Editing a minibinder against the RecX protein of Flavobacteriales

The surface at the center of this story lay near the N-terminus of RecX, a regulatory protein from Flavobacteriales. It consisted of one face of a helix, rich in aromatic side chains, together with a neighboring helix end and loop. The binder was a helical protein of 90 residues. Every structure and every effect on binding described here came from a computer prediction, and none was measured.

The target sequence, possibly a single domain of the protein: MKNKLSYNELKFKMQYFCSYQERCHYEVLNKINSYNATYDEKESLITELINEDYLNETRFAKSFSRGKFKFKNWGRNRIKLELKRRRLSDINIKLGLSELDEKDYEEKFCNLFQRINNKYKNLNIMIRKKKIFDYLVYRGWEKDKIFKKINELQ

The starting binder: MSPSEEFAKELVEAIKQDPSGKFIKERFREELKKGGPVDELMAVIRFLIRAYRQLIKQLKESGEDSARIKKLEESIEELEELLEELEEEE

The two are predicted to dock like this:
Amino acid sequence: MKNKLSYNELKFKMQYFCSYQERCHYEVLNKINSYNATYDEKESLITELINEDYLNETRFAKSFSRGKFKFKNWGRNRIKLELKRRRLSDINIKLGLSELDEKDYEEKFCNLFQRINNKYKNLNIMIRKKKIFDYLVYRGWEKDKIFKKINELQ
Amino acid sequence: MSPSEEFAKELVEAIKQDPSGKFIKERFREELKKGGPVDELMAVIRFLIRAYRQLIKQLKESGEDSARIKKLEESIEELEELLEELEEEE
Repeated sequence: MKNKLSYNELKFKMQYFCSYQERCHYEVLNKINSYNATYDEKESLITELINEDYLNETRFAKSFSRGKFKFKNWGRNRIKLELKRRRLSDINIKLGLSELDEKDYEEKFCNLFQRINNKYKNLNIMIRKKKIFDYLVYRGWEKDKIFKKINELQ
Repeated sequence: MSPSEEFAKELVEAIKQDPSGKFIKERFREELKKGGPVDELMAVIRFLIRAYRQLIKQLKESGEDSARIKKLEESIEELEELLEELEEEE
């Protein structure tokens, strides 16, 4: 039988969870639920975490957008989808996406396209174009950007 | 509780007794020599910085001794420097 944590033990664990990396409300609520907290404990704890600035949805959206763009090479569509899945508001999603510099965005797209095109250089051109398109669309890059670059291939 | 969570709890209690940033920084360097996960130690540092800021907020609101507030602010600066050092090595 798993020992139940006291409220103060749970609060400490959630404060530490939020300090480890930026968290959104959805992630913290799921984490609290995994400890079998009562409804009242859950409501009280999330309120305290927000008031103590351990949780901030705007800060999370910005951090998430920068991180996924930088380290996972995600485009805006994938970042937006994953923020929506985490229940962030439209306003916070817009603020998060605004962290991406347009020049850096275009540069990353072109570099990523070139890398993937070279990876598939031994494939028939029609098959290669489809694989590039599917790869980039899945990662959230805009279809019009992809088509424009694909139409330049021999 | 993980070892990093136990360490964080130990340090929060130490802050309540003596908010000297010097001894806290030395305790972190000792833990680094043990070869533990750097990411977890960085999380402890971030947690302590937030704890110090909350304490400073409470002291300012109560009209407390400015010397104590200044000492806590210096502890934050030392922790921020340590965090930057660890991030550069990562």

On the target, the helical face comprised Phe12, Lys13, Gln15, Tyr16, Ser19 and Tyr20, with Glu52 and Tyr54 nearby. Each candidate was built from the best design so far, called the reference, and compared with it. At first the reference was the starting binder, which could not be placed on the target with any confidence.

The first candidate combined two edits in the binder's third helix, aspartate 39 to glutamate and glutamate 40 to lysine. Neither original residue had a dependable target contact. The pair ranked about level with the reference and was not kept. The binder's position remained uncertain, so lengthening one acid and reversing the charge of the other had done nothing evident to settle it.

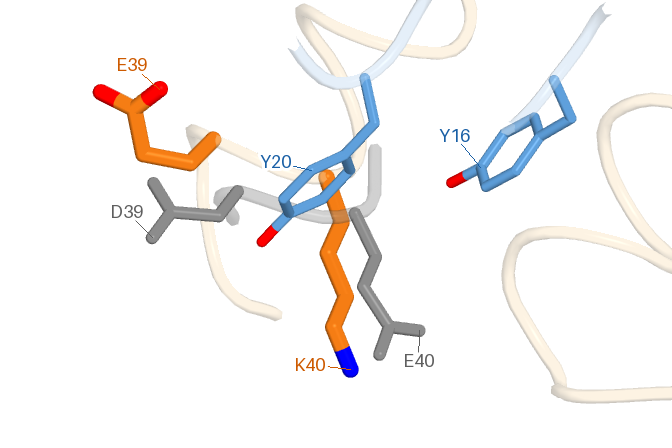
Aspartate 39 to glutamate and glutamate 40 to lysine near target Tyr16 and Tyr20, with old side chains in gray, new ones in orange and target residues in blue. These views use one predicted model apiece and draw its polar contacts as dashes; the description keeps to bonds found in a majority of the models.

The second candidate changed alanine 43 to arginine, in the same helix and again with no established partner. It ranked worse. No trustworthy binding mode emerged, though a long, charged side chain may have been hard to accommodate where a methyl group had been.

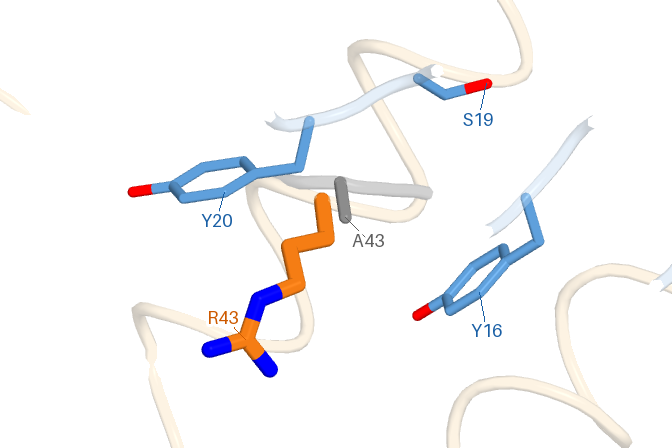
Alanine 43 to arginine, shown with target Tyr16, Ser19 and Tyr20.

Next came arginine 50 to glutamate, a charge reversal at a residue whose contacts were likewise unknown. The predicted effect was negative. The placement was still unreliable, so the loss could not be traced to any particular pair of charges.

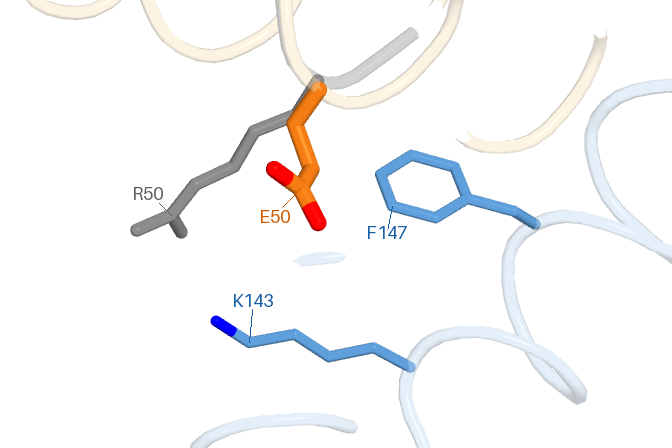
Arginine 50 to glutamate near target Lys143 and Phe147, with the old binder superimposed on the new pose.

Glutamate 40 to glutamine removed a charge while preserving the side chain's size and shape. The glutamate had no assignable contacts, and the edit was expected to leave affinity about the same. The complex stayed poorly defined, and the starting binder remained the reference.

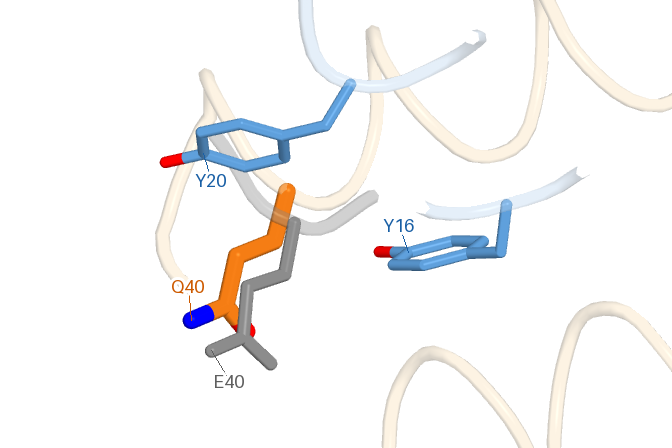
Glutamate 40 to glutamine, shown with target Tyr16 and Tyr20.

The same unplaced residue was then made aromatic, with glutamate 40 to phenylalanine. This candidate ranked worse, and it too lacked a convincing position on the target. Since lysine and glutamine had been tolerated, the site may have suited a flexible polar side chain better than a rigid ring.

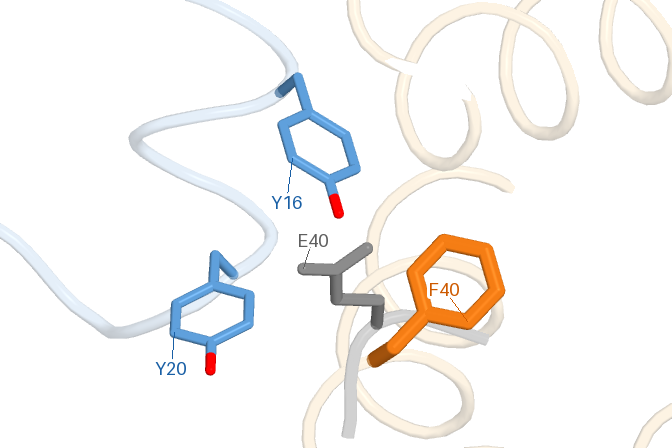
Glutamate 40 to phenylalanine beside target Tyr16 and Tyr20.

Arginine 46 to phenylalanine put a ring farther along the third helix, in place of another residue with no known partner. The edit was expected to reduce affinity. The prediction offered no reliable contacts to explain why.

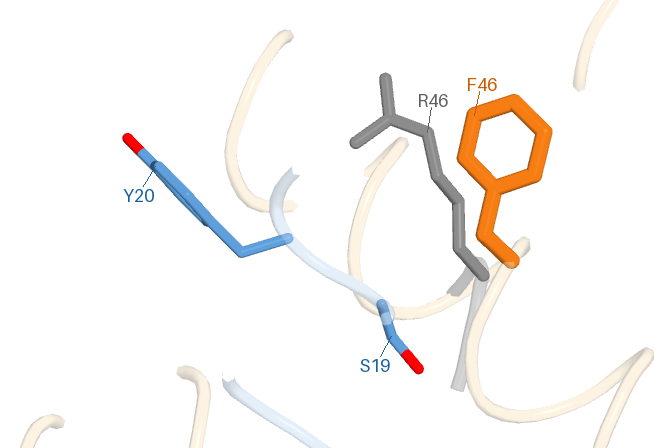
Arginine 46 to phenylalanine, shown with target Ser19 and Tyr20.

Arginine 46 to leucine replaced that same arginine with a smaller, nonaromatic hydrophobe. The predicted effect was negative, and the docking stayed ambiguous. Both replacements had taken away length and positive charge, so one of those properties may have mattered.

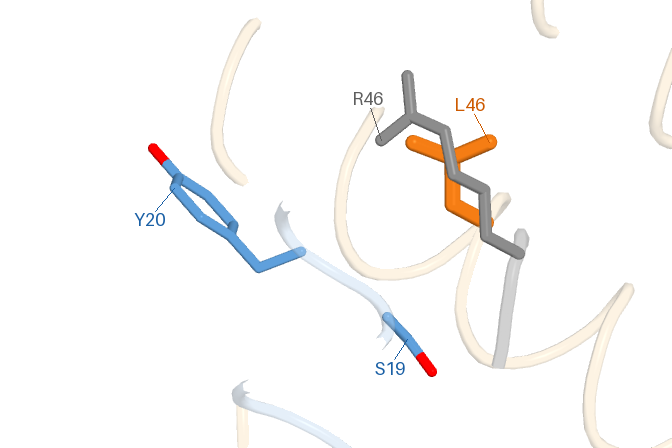
Arginine 46 to leucine near target Ser19 and Tyr20.

Valine 44 to leucine added one carbon to a hydrophobic residue that had no firm target contact. The candidate ranked worse, and without a dependable complex the cause remained open. The starting binder was still the reference.

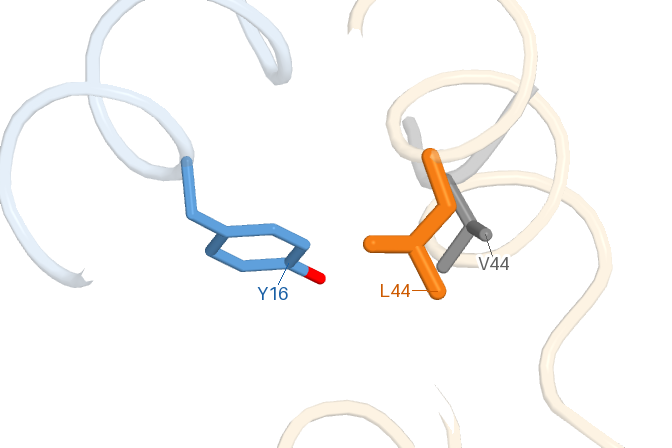
Valine 44 to leucine, shown with target Tyr16.

The next edit fell in the binder's first helix: lysine 9 to leucine. The lysine had no identifiable partner on the target. This candidate ranked better and became the reference. The binder now took up a credible position, with Leu9 resting against target Phe12. An exposed phenyl ring offers nothing to an ammonium group that must give up its water, unless the geometry is just right, whereas leucine can cover it at little cost. That hydrophobic match probably helped to anchor the binder.

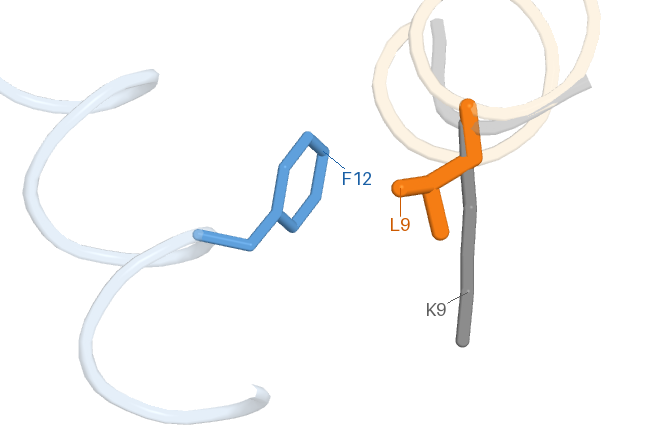
Lysine 9 to leucine beside target Phe12.

With Leu9 carried forward, glutamate 5 to isoleucine altered the residue one helical turn earlier. Binder Glu5 had lain against target Phe12, Lys13 and Tyr16, forming a salt bridge with the lysine. The predicted effect was strongly negative, and the binder could no longer be placed with confidence. Glutamate had apparently done two jobs, its carbon stem meeting the rings while its charged tip met Lys13. Isoleucine could not supply that charge.

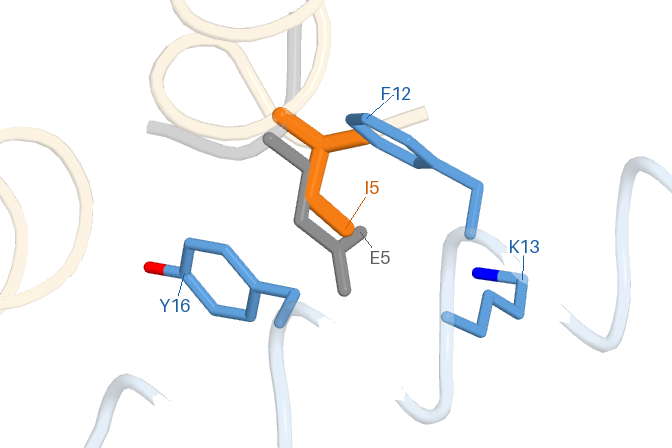
Glutamate 5 to isoleucine, shown with target Phe12, Lys13 and Tyr16.

Aspartate 39 to arginine changed a binder residue that had been touching target Tyr20. The edit was expected to enhance affinity, and it joined Leu9 in the reference. Arg39 also lay against Tyr20, while neighboring binder Glu40 gained a contact with that ring and a hydrogen bond to target Tyr16. Arginine's flat, positive guanidinium group is a good partner for an aromatic face, and it may have helped seat this end of the helix. The earlier glutamate here had brought no gain, although it had come with a second edit and before Leu9.

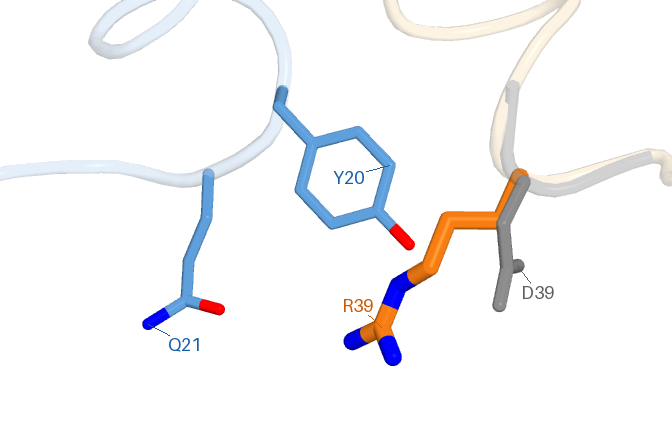
Aspartate 39 to arginine near target Tyr20 and Gln21.

The following candidate carried arginine 50 to proline. Binder Arg50 had hydrogen bonded to the backbone of target Asp53 and leaned on target Tyr54, while sitting close to the like charge of target Arg59. The candidate ranked better and became the reference. Pro50 kept the contact with Tyr54. The backbone of binder Phe47 gained hydrogen bonds to target Ser19 and Tyr54, and that of binder Ala51 gained one to the same tyrosine, though binder Arg46 lost its bond to the backbone of target Tyr20.

Proline usually disturbs a helix because it has no amide hydrogen to donate, but here that may have freed nearby backbone groups to meet the target's hydroxyls. Relief of the repulsion with Arg59 could also have helped. Charge alone seemed an incomplete explanation, since glutamate at this position had ranked worse in the starting binder.

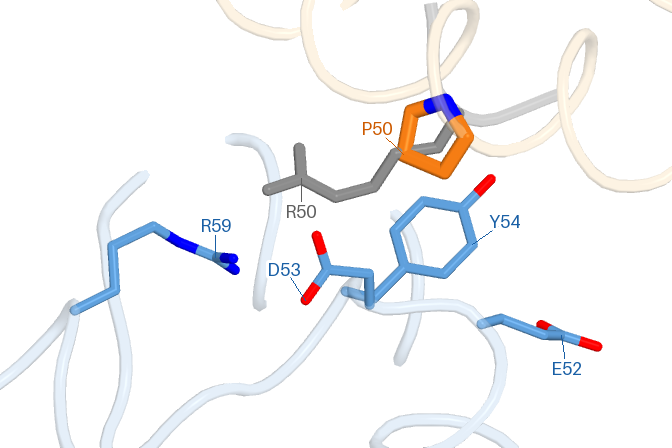
Arginine 50 to proline, shown with target Glu52, Asp53, Tyr54 and Arg59.

Glutamine 54 to tyrosine enlarged a binder residue that had rested on target Glu52. The predicted effect was negative, so the reference stayed as it was. The new tyrosine touched the same glutamate, and the contacts did not account for the decline.

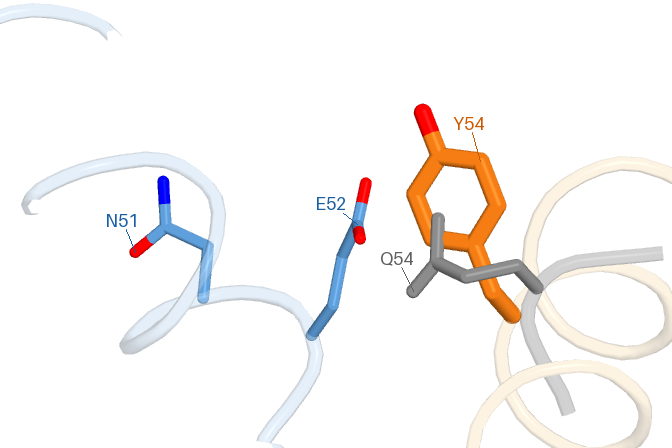
Binder glutamine 54 to tyrosine near target Asn51 and Glu52.

Phenylalanine 47 to methionine addressed the middle of the interface. The binder's ring had sat among target Phe12, Gln15 and Tyr54, with its backbone hydrogen bonded to target Ser19 and Tyr54. The edit was expected to reduce affinity and was dropped. Met47 retained all of those interactions and even reached target Tyr16, but binder Glu5 and Ala8 lost touch with Phe12. The rigid ring had probably held Phe12 and the binder's first helix in a fit that flexible methionine did not maintain.

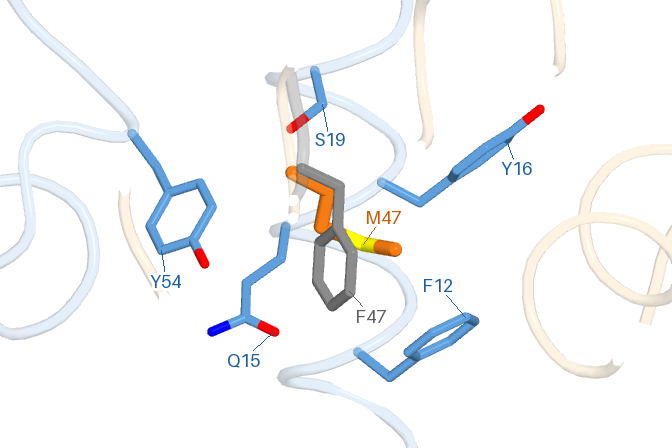
Phenylalanine 47 to methionine among target Phe12, Gln15, Tyr16, Ser19 and Tyr54.

Glutamate 5 to isoleucine then appeared in the background of Leu9, Arg39 and Pro50. The glutamate had still been touching target Phe12 and Tyr16 and pairing with Lys13. This candidate ranked far worse. Ile5 only grazed Phe12, binder Met1 and Ala8 came away from that ring, and binder Ser4 lost its hydrogen bond to Tyr16. The spread of these losses suggested that Glu5 positioned the whole start of the first helix, a job that the gains elsewhere had not taken over.

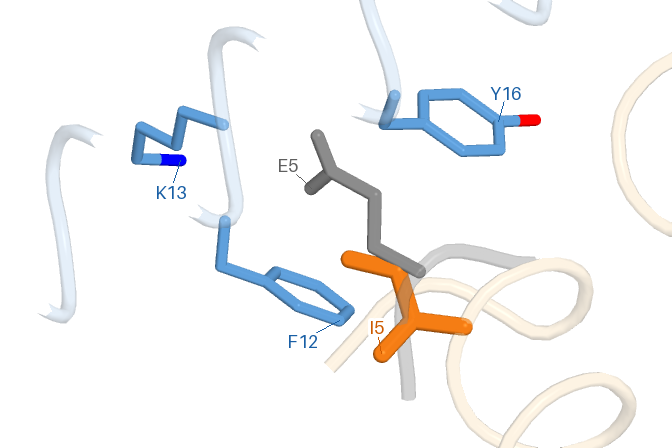
Glutamate 5 to isoleucine beside target Phe12, Lys13 and Tyr16.

Alanine 43 to valine added two methyl groups to a binder residue nestled against target Tyr16 and Tyr20. The edit was expected to reduce affinity sharply. Val43 touched both tyrosines and also target Ser19, but binder Arg39 and Glu40 lost their contacts with Tyr20, and the bond from binder Ser4 to Tyr16 disappeared. The branched side chain probably acted as a wedge between the two proteins. Together with the earlier arginine, it suggested that there was room here for little more than alanine.

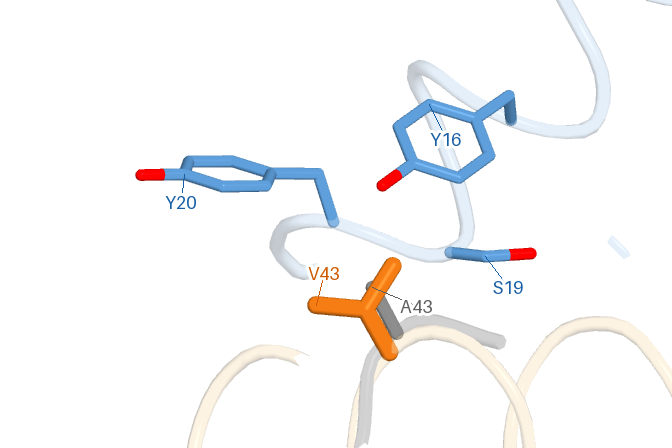
Alanine 43 to valine, shown with target Tyr16, Ser19 and Tyr20.

Another candidate shortened two acids at once, with glutamate 5 to aspartate and glutamate 40 to aspartate. Binder Glu5 had held its salt bridge to target Lys13 alongside Phe12 and Tyr16, and binder Glu40 had lain against target Tyr20. The predicted effect was strongly negative. Asp5 merely brushed Tyr16 and made no salt bridge, while Asp40 made only slight contact with Tyr16 and Tyr20. The binder also lost the Ser4 bond to Tyr16 and the Ala8 contact with Phe12. Both charges were preserved, so reach seemed to matter, although the loss could not be divided between the edits.

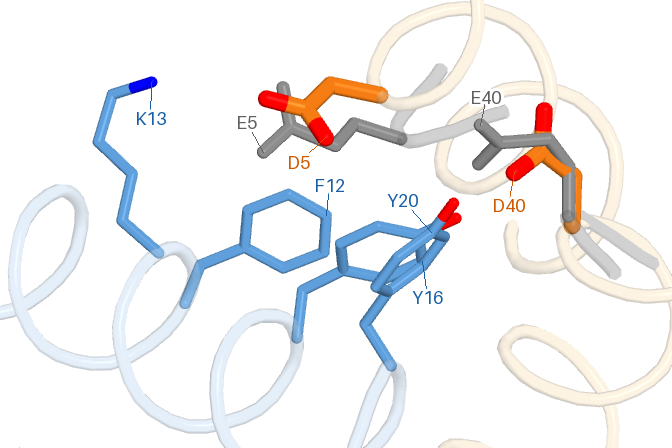
Glutamate 5 to aspartate and glutamate 40 to aspartate, shown with target Phe12, Lys13, Tyr16 and Tyr20.

Tyrosine 52 to serine was then combined with glutamine 54 to tyrosine. Binder Tyr52 had made no persistent contact with the target, and binder Gln54 had rested on target Glu52. The candidate ranked better and became the reference. Ser52 likewise had no lasting partner, and the new tyrosine lay against Glu52 as before. Since that tyrosine alone had ranked worse against the same reference, the serine made the difference in this pairing, though it was never tried by itself. The contacts did not reveal why. Removing a bulky side chain may have let the binder's helices settle differently.

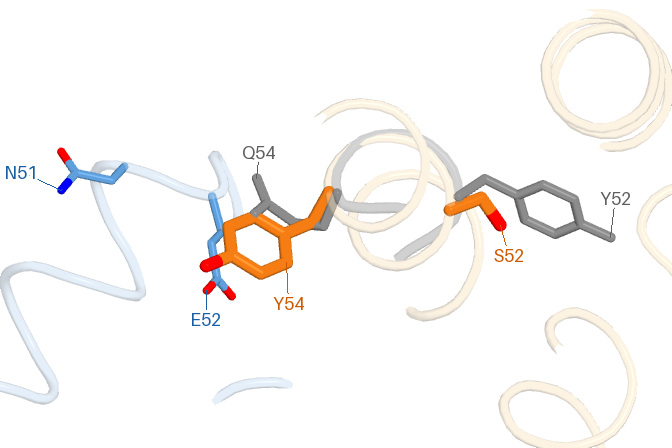
Binder tyrosine 52 to serine and glutamine 54 to tyrosine near target Asn51 and Glu52.

That candidate was the best overall. It carried Leu9, Arg39, Pro50, Ser52 and Tyr54, ranked far better than the starting binder, and had a confidently predicted interface.

The final binder: MSPSEEFALELVEAIKQDPSGKFIKERFREELKKGGPVRELMAVIRFLIPASRYLIKQLKESGEDSARIKKLEESIEELEELLEELEEEE

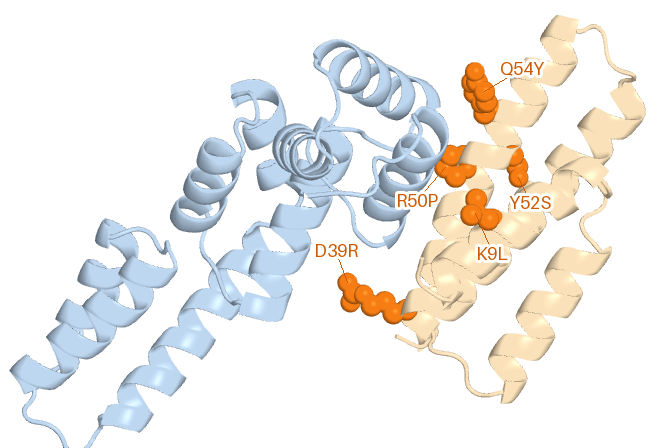
The whole final complex, with the target in pale blue, the binder in pale orange and the side chains that differ from the start as orange spheres.

The predictions favored a binder that covered the target's aromatic rings with closely fitting side chains from its first and third helices. Around target Phe12, that meant a hydrophobic leucine at binder position 9 and a rigid phenylalanine at 47, supported by Met1 and Ala8. Position 5 called for glutamate, long enough to lie along the rings and still pair with target Lys13. Target Tyr16 and Tyr20 were best served by a small alanine at 43, arginine at 39 and a long polar residue at 40, with binder Ser4 and Glu40 hydrogen bonding to Tyr16. Near target Ser19 and Tyr54, the predictions favored keeping Arg46 and placing proline at 50, which came with hydrogen bonds to the binder's backbone. Tyrosine at binder position 54 was favored only alongside serine at 52.

The changes to avoid, by the same predictions, were bulk at 43, loss of the ring at 47, and an uncharged or shortened side chain at 5, with weaker evidence against hydrophobic replacements at 40 and 46, leucine at 44 and glutamate at 50. An extra contact at the edited residue counted for little when it cost its neighbors theirs.